# Mutating a minibinder against bovine gastrotropin

The target is gastrotropin from Bos taurus, an intestinal bile acid-binding protein. Its site combines helices, strands and loops, mixing nonpolar and charged side chains.

Target sequence: AFTGKYETESEKNYDEFMKRLGLSSDRIEKGRNFKVISEIQQDGQNFTWSQHYPGGHSISNNFTIGKETEMETVGNKKFKVTVKMEGGKVVVDSANYHHTVEIVDGKLVEVSTFGGVIYERVSKKVA

Starting minibinder, 88 residues: SPEFDEFQRLFGMVLAKVYRRAKAMAFGEPESDEEVDDDGLSPKEAALFFVVAQTMNDFYGGFLYEFVRGDSVGRQAVYNALRRWLQQ

Folding the sequences together gives this model.
């Protein structure tokens, strides 16, 4: 259901969400100049989730729903996290913060909540 | 390349700083100057780090885009921008 290649097409509340995380407003513009390419392969509860960046740089993670996995992220950071599935949504959450991903009308919709701000990213399927 | 390795190191420090600030807000704790340990995050700390990292990926991509396009002056401007963040 999630398998595909997606390119970010729109965002809501990016500036306010980044400010809530403590980023200065004068640097937020650079984060808006690039559209992330996400490439997802789903086989049941097993995911390969890759993010493609400029210069041919990619970050790929393999995880299984419900199983703690060491993930790599931007800036050469690694950490262990458990990703779960709720109502067709891929979910990582805690009481004060929440991240979900779902497919809506063929598009990848990511929602993050922190500090009362809801950030949404919508990506169109390009392959 | 040594230039890309330095970019990665600087962005990793920015990510860790944003995470520490978010952690202080989320858990009601004083903000720490300690570096984020790759091991030893509790489940709720890891979930918060994940959210921070996922929302920062556009940001990473934007800086990396400018970095790979730039000549040596452009790459230095990227380093300087990241360093200014670390000092805020």
């Amino acid at each position: 259901a999630f398998t595909g290649k997606y390119e970010t097409e729109s965002e809501k509340n990016y500036d306010e969400f980044m400010k809530r995380l403590g980023l200065s407003s004068d640097r937020i513009e650079k984060g808006r100049n690039f559209k992330v390419i996400s490439e997802i392969q789903q086989d049941g509860q097993n995911f390969t989730w890759s993010q493609h960046y400029p210069g041919g740089h990619s970050i790929s993670n393999n995880f299984t729903i419900g199983k703690e996995t060491e993930m790599e992220t931007v800036g050469n950071k690694k950490f262990k996290v458990t990703v779960k599935m709720e109502g067709g949504k891929v979910v990582v959450d805690s009481a004060n913060y929440h991240h979900t991903v779902e497919i809506v009308d063929g598009k990848l919709v990511e929602v993050s909540t922190f500090g009362g701000v809801i950030y949404e990213r919508v990506s169109k399927k390009v392959a | 390349s040594p230039e890309f390795d330095e970019f990665q190191r600087l962005f990793g420090m920015v990510l860790a700083k944003v995470y520490r600030r978010a952690k202080a807000m989320a858990f009601g704790e004083p903000e720490s100057d300690e570096e984020v340990d790759d091991d030893g995050l509790s489940p709720k700390e890891a979930a918060l780090f994940f959210v921070v990292a996922q929302t920062m990926n556009d940001f990473y991509g934007g800086f990396l885009y400018e970095f790979v396009r730039g000549d040596s002056v452009g790459r230095q401007a990227v380093y300087n921008a990241l360093r200014r963040w670390l000092q805020q």

Binder helix 2 supplies most of the interface, supported by helices 1 and 3. All structures and binding effects here are computed, not measured. Each design is compared with the reference, the best design so far, initially the starting sequence.

## F50M+M56W

F50M+M56W leaves predicted affinity about level. In helix 2, methionine 50 keeps target M71 but trades F79, V92 and H99 for T73 and V81. The larger tryptophan 56 reaches target L23 as well as M18. Neither is kept.

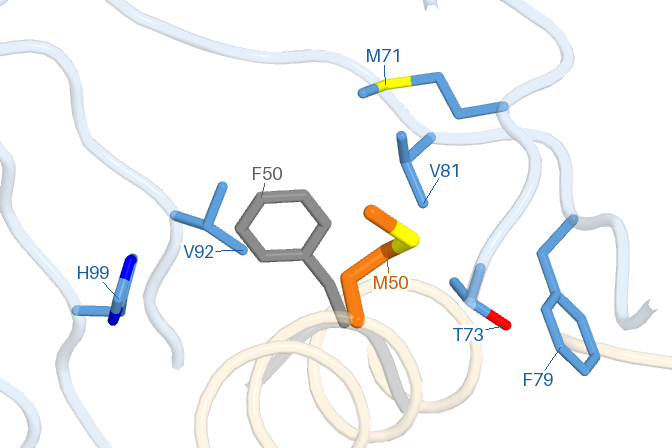
F50M, old side chain gray and new orange, with target M71, T73, F79, V81, V92 and H99 in blue. In every panel, a dashed line is a polar contact in that particular model; only those that persist from model to model count as bonds in the text.

## R21L+L48I

With R21L+L48I, predicted affinity decreases, so the reference stands. Leucine at binder position 21, in helix 1, cannot reproduce arginine's hydrogen bond to the target G22 backbone. Binder L48 rests against target Y97 and F114, whereas isoleucine only grazes F114. Either loss could matter.

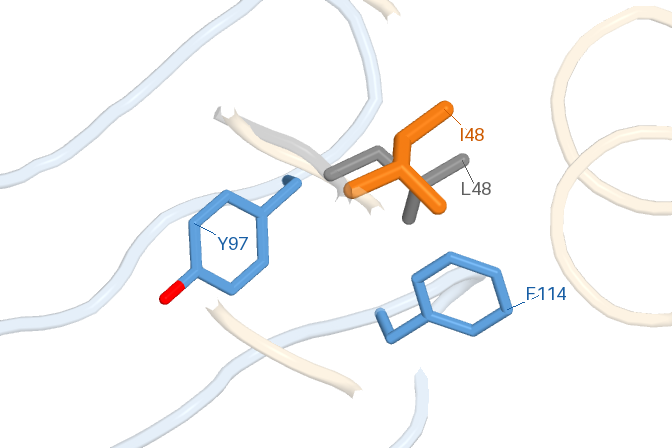
L48I beside target Y97 and F114.

## F11N+Q54S

F11N+Q54S roughly ties with the reference and is set aside. Helix 1 loses aromatic packing against target V74, while serine 54 replaces packing on target H99 with a hydrogen bond. The effects may cancel, or both may be small.

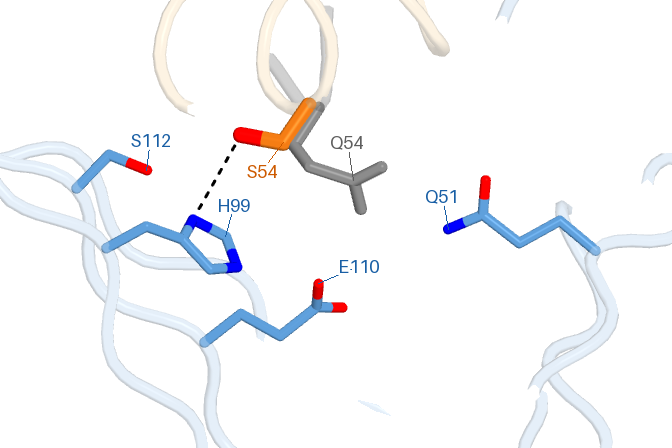
Q54S with target Q51, H99, E110 and S112.

## F50Q+W85M

F50Q+W85M makes little difference to predicted affinity and is not retained. Although polar, glutamine 50 still lies against target F79 and V92, losing M71 and H99. In helix 3, methionine 85 keeps target R27 but gives up L23.

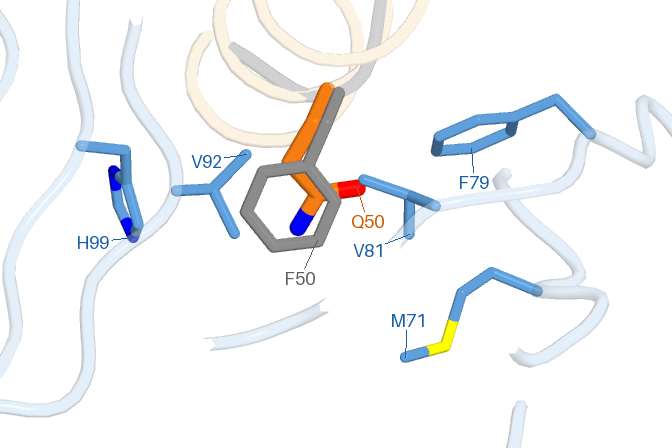
F50Q among target M71, F79, V92 and H99.

## F59I+Y65Q

F59I+Y65Q is far superior by the score and becomes the reference. In helix 2, F59 presses against target M18, R27, I28 and G31, while the smaller isoleucine only brushes this helical region. Position 65 keeps its contact with target P54, and binder D58 gains a salt bridge to target K35. Relief of crowding is plausible, but neither mutation is tested alone.

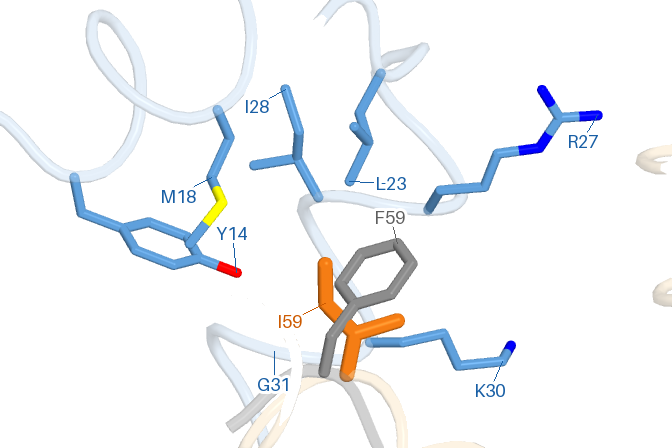
F59I amid target M18, L23, R27, I28 and G31.

## F49L+D58Y

Predicted affinity increases with F49L+D58Y, and both carry forward. Binder D58 forms salt bridges with target K35 and R121 but sits near the like-charged E11. Neutral tyrosine instead hydrogen-bonds to target T8 and packs against residues including E11, F34, V36 and R121. Leucine 49 retains target F79 and loses K77. Less repulsion and broader packing at 58 may help, though F49L could also contribute.

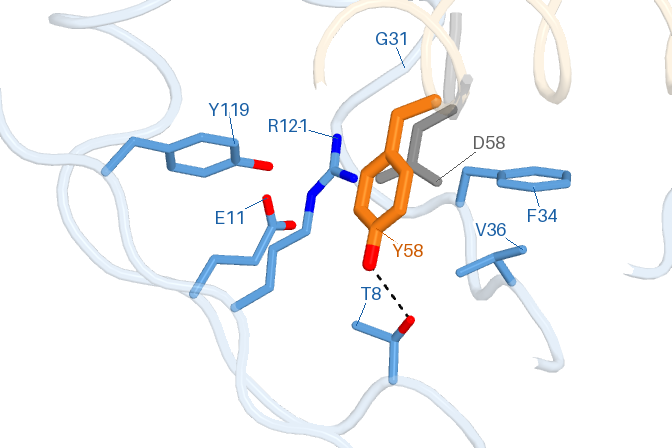
D58Y with target T8, E11, F34, V36 and R121.

## M25E+D39L

M25E+D39L is slightly superior by the score and becomes the reference. In helix 1, glutamate 25 preserves packing on target F114 and adds a salt bridge to R20. Loop position 39, previously without a steady partner, now skims target E70 and K80. The new charge pair may explain the small gain.

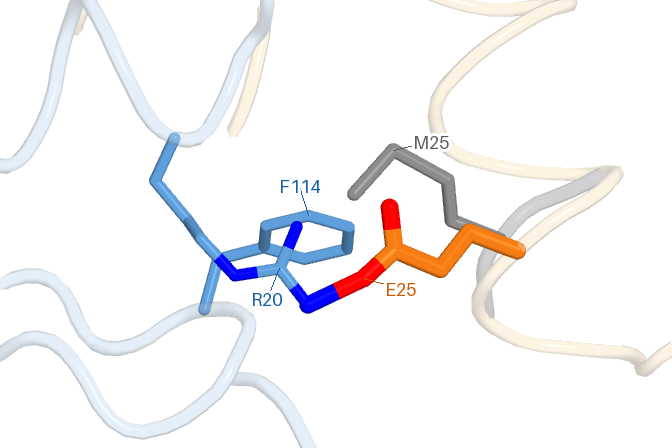
M25E beside target R20 and F114.

## L39E+W85I

With L39E+W85I, predicted affinity decreases sharply, and both are dropped. Glutamate 39 brings negative charge near target E70, suggesting repulsion. Isoleucine 85 holds target R27 but loses L23. Methionine loses that contact too without evident cost in F50Q+W85M, so this alone seems an insufficient explanation.

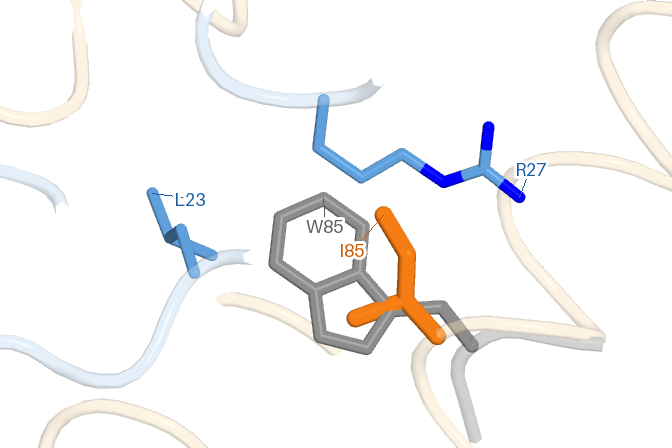
W85I beside target L23 and R27.

## G62A+W85M

G62A+W85M is about equal by the score, leaving the reference unchanged. Alanine's methyl group in helix 2 firms up glycine's faint contacts with target K30 and F34, while methionine 85 again loses target L23.

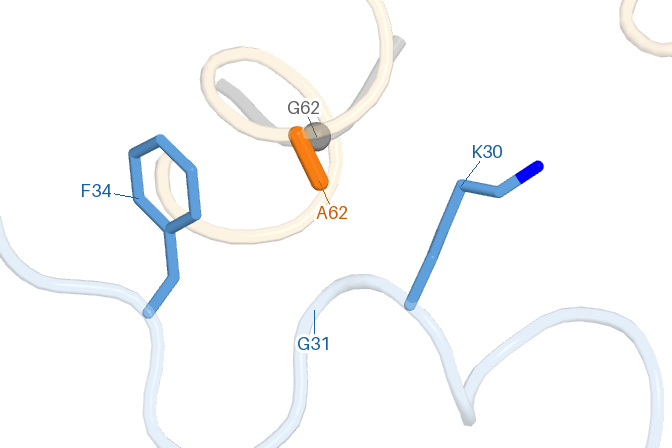
G62A near target K30, G31 and F34.

## A53S+W85M

A53S+W85M is inferior by the score and is discarded. Serine 53 adds a hydrogen bond to target T73, which alanine already touches, and position 85 loses target L23. Since the other W85M designs hold level, serine is the likelier cause: its bond may not repay the cost of stripping water from a hydroxyl.

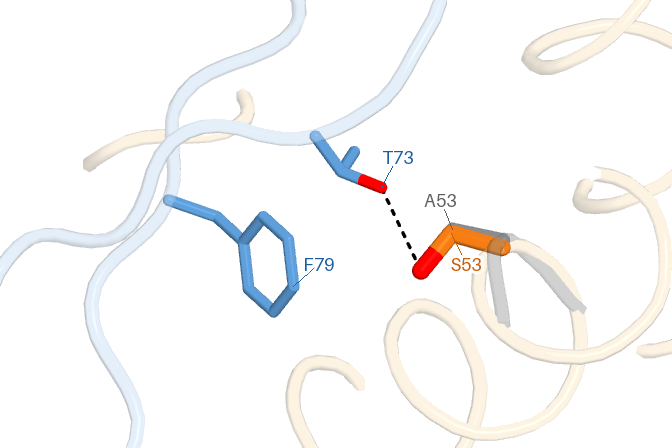
A53S beside target T73 and F79.

## A26I+A46I

Predicted affinity decreases with A26I+A46I, so both alanines stay. Isoleucine 26, in helix 1, contacts target F114 as well as Y97. Isoleucine 46, in helix 2, contacts target K80 as well as V81. Elsewhere, binder Q8 loses its hydrogen bond to target N76 and binder F27 leaves target Y97, suggesting that the bulk shifts helix 1.

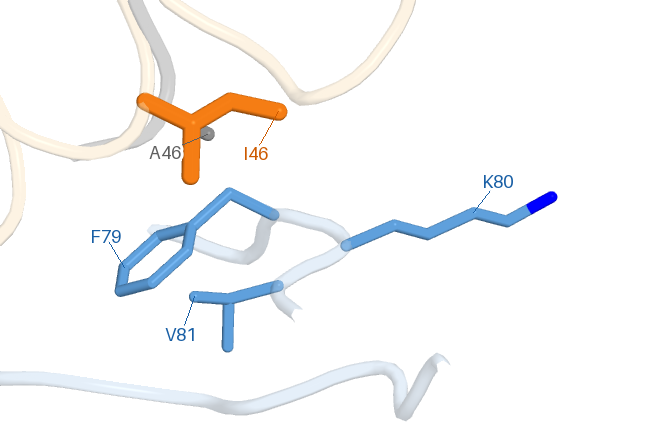
A46I with target F79, K80 and V81.

## K44E+T55A

K44E+T55A leaves predicted affinity essentially unchanged and is not adopted. These helix 2 positions hydrogen-bond to target Y97 and R121, respectively, through their own backbones, which may explain the tolerance. Alanine 55 keeps target F17 and exchanges Y119 for M18.

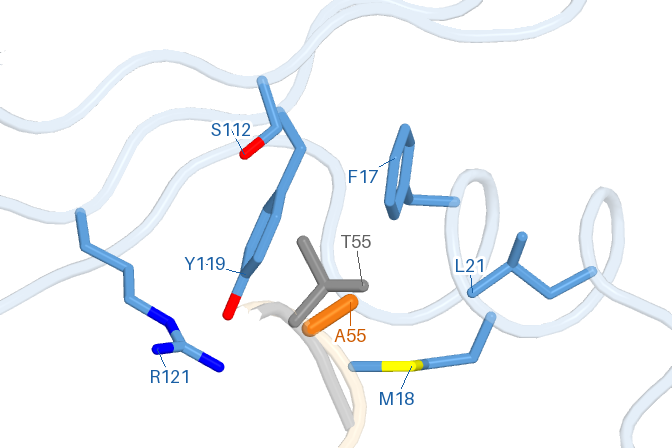
T55A among target F17, M18, Y119 and R121.

## V18M+F50Y

By the score, V18M+F50Y about matches the reference, which stays. In helix 1, methionine meets target L23 as valine does. Tyrosine 50 preserves the ring's packing on target F79, V92 and H99, with no apparent benefit from its hydroxyl.

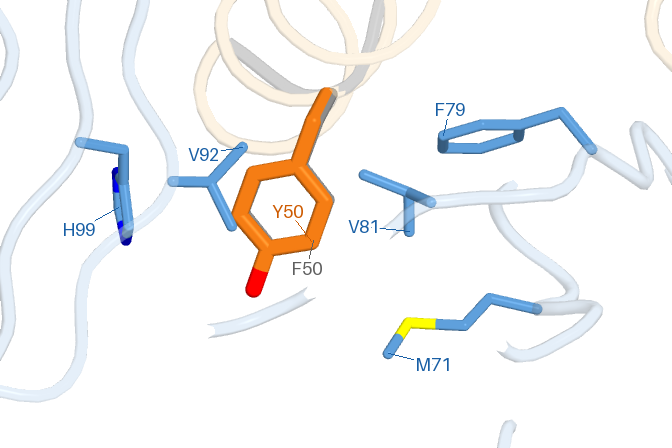
F50Y with target F79, V92 and H99.

## I59F+W85I

I59F+W85I is far inferior by the score and is not kept. Phenylalanine 59 contacts target R27 and I28 in addition to isoleucine's partner L23, possibly restoring crowding. Isoleucine 85 again loses target L23. Both W85I designs fare much worse, so the blame cannot be assigned to position 59 alone.

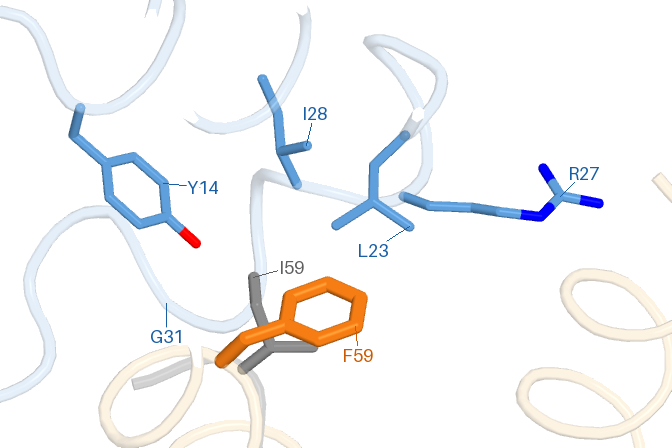
I59F amid target Y14, L23, R27, I28 and G31.

## M25E+D39L+F49L+D58Y+F59I+Y65Q

The best design overall carries these mutations and is far superior to the start by the score, with a confidently predicted interface.

Final sequence: SPEFDEFQRLFGMVLAKVYRRAKAEAFGEPESDEEVDDLGLSPKEAALLFVVAQTMNYIYGGFLQEFVRGDSVGRQAVYNALRRWLQQ

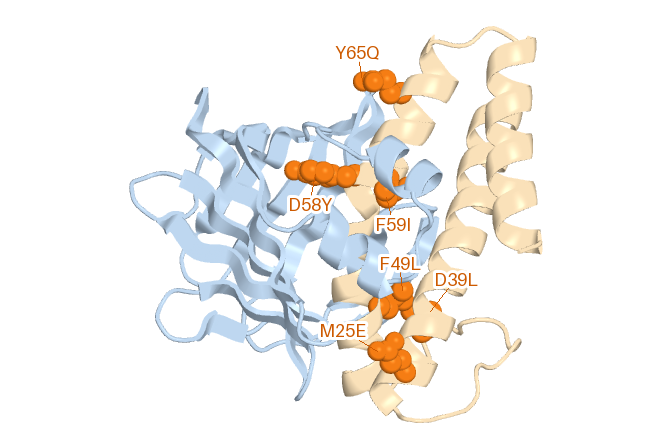
The final complex, with the target pale blue, the binder pale orange and side chains differing from the start as orange spheres.

## What gastrotropin wants from a binder

The predictions favor an interface carried by helix 2, with compact I59 beside target L23 and neutral, aromatic Y58 near target T8 and E11. Their companion mutations, Y65Q and F49L, may share the credit. Binder N57 and Y60 supply hydrogen bonds and packing, though neither is varied, while position 50 tolerates several side chains.

On the flanks, the favored binder offers acidic E25 to target R20, the hydrogen-bond donor R21 to the target G22 backbone, and the broad W85 ring to target L23 and R27.

Although the mutations come in pairs, the predictions argue against isoleucine at binder position 85, phenylalanine at 59, glutamate at 39, serine at 53, and the combinations R21L+L48I and A26I+A46I. Added contacts do not reliably raise predicted affinity here, and a match in size and charge appears to matter more.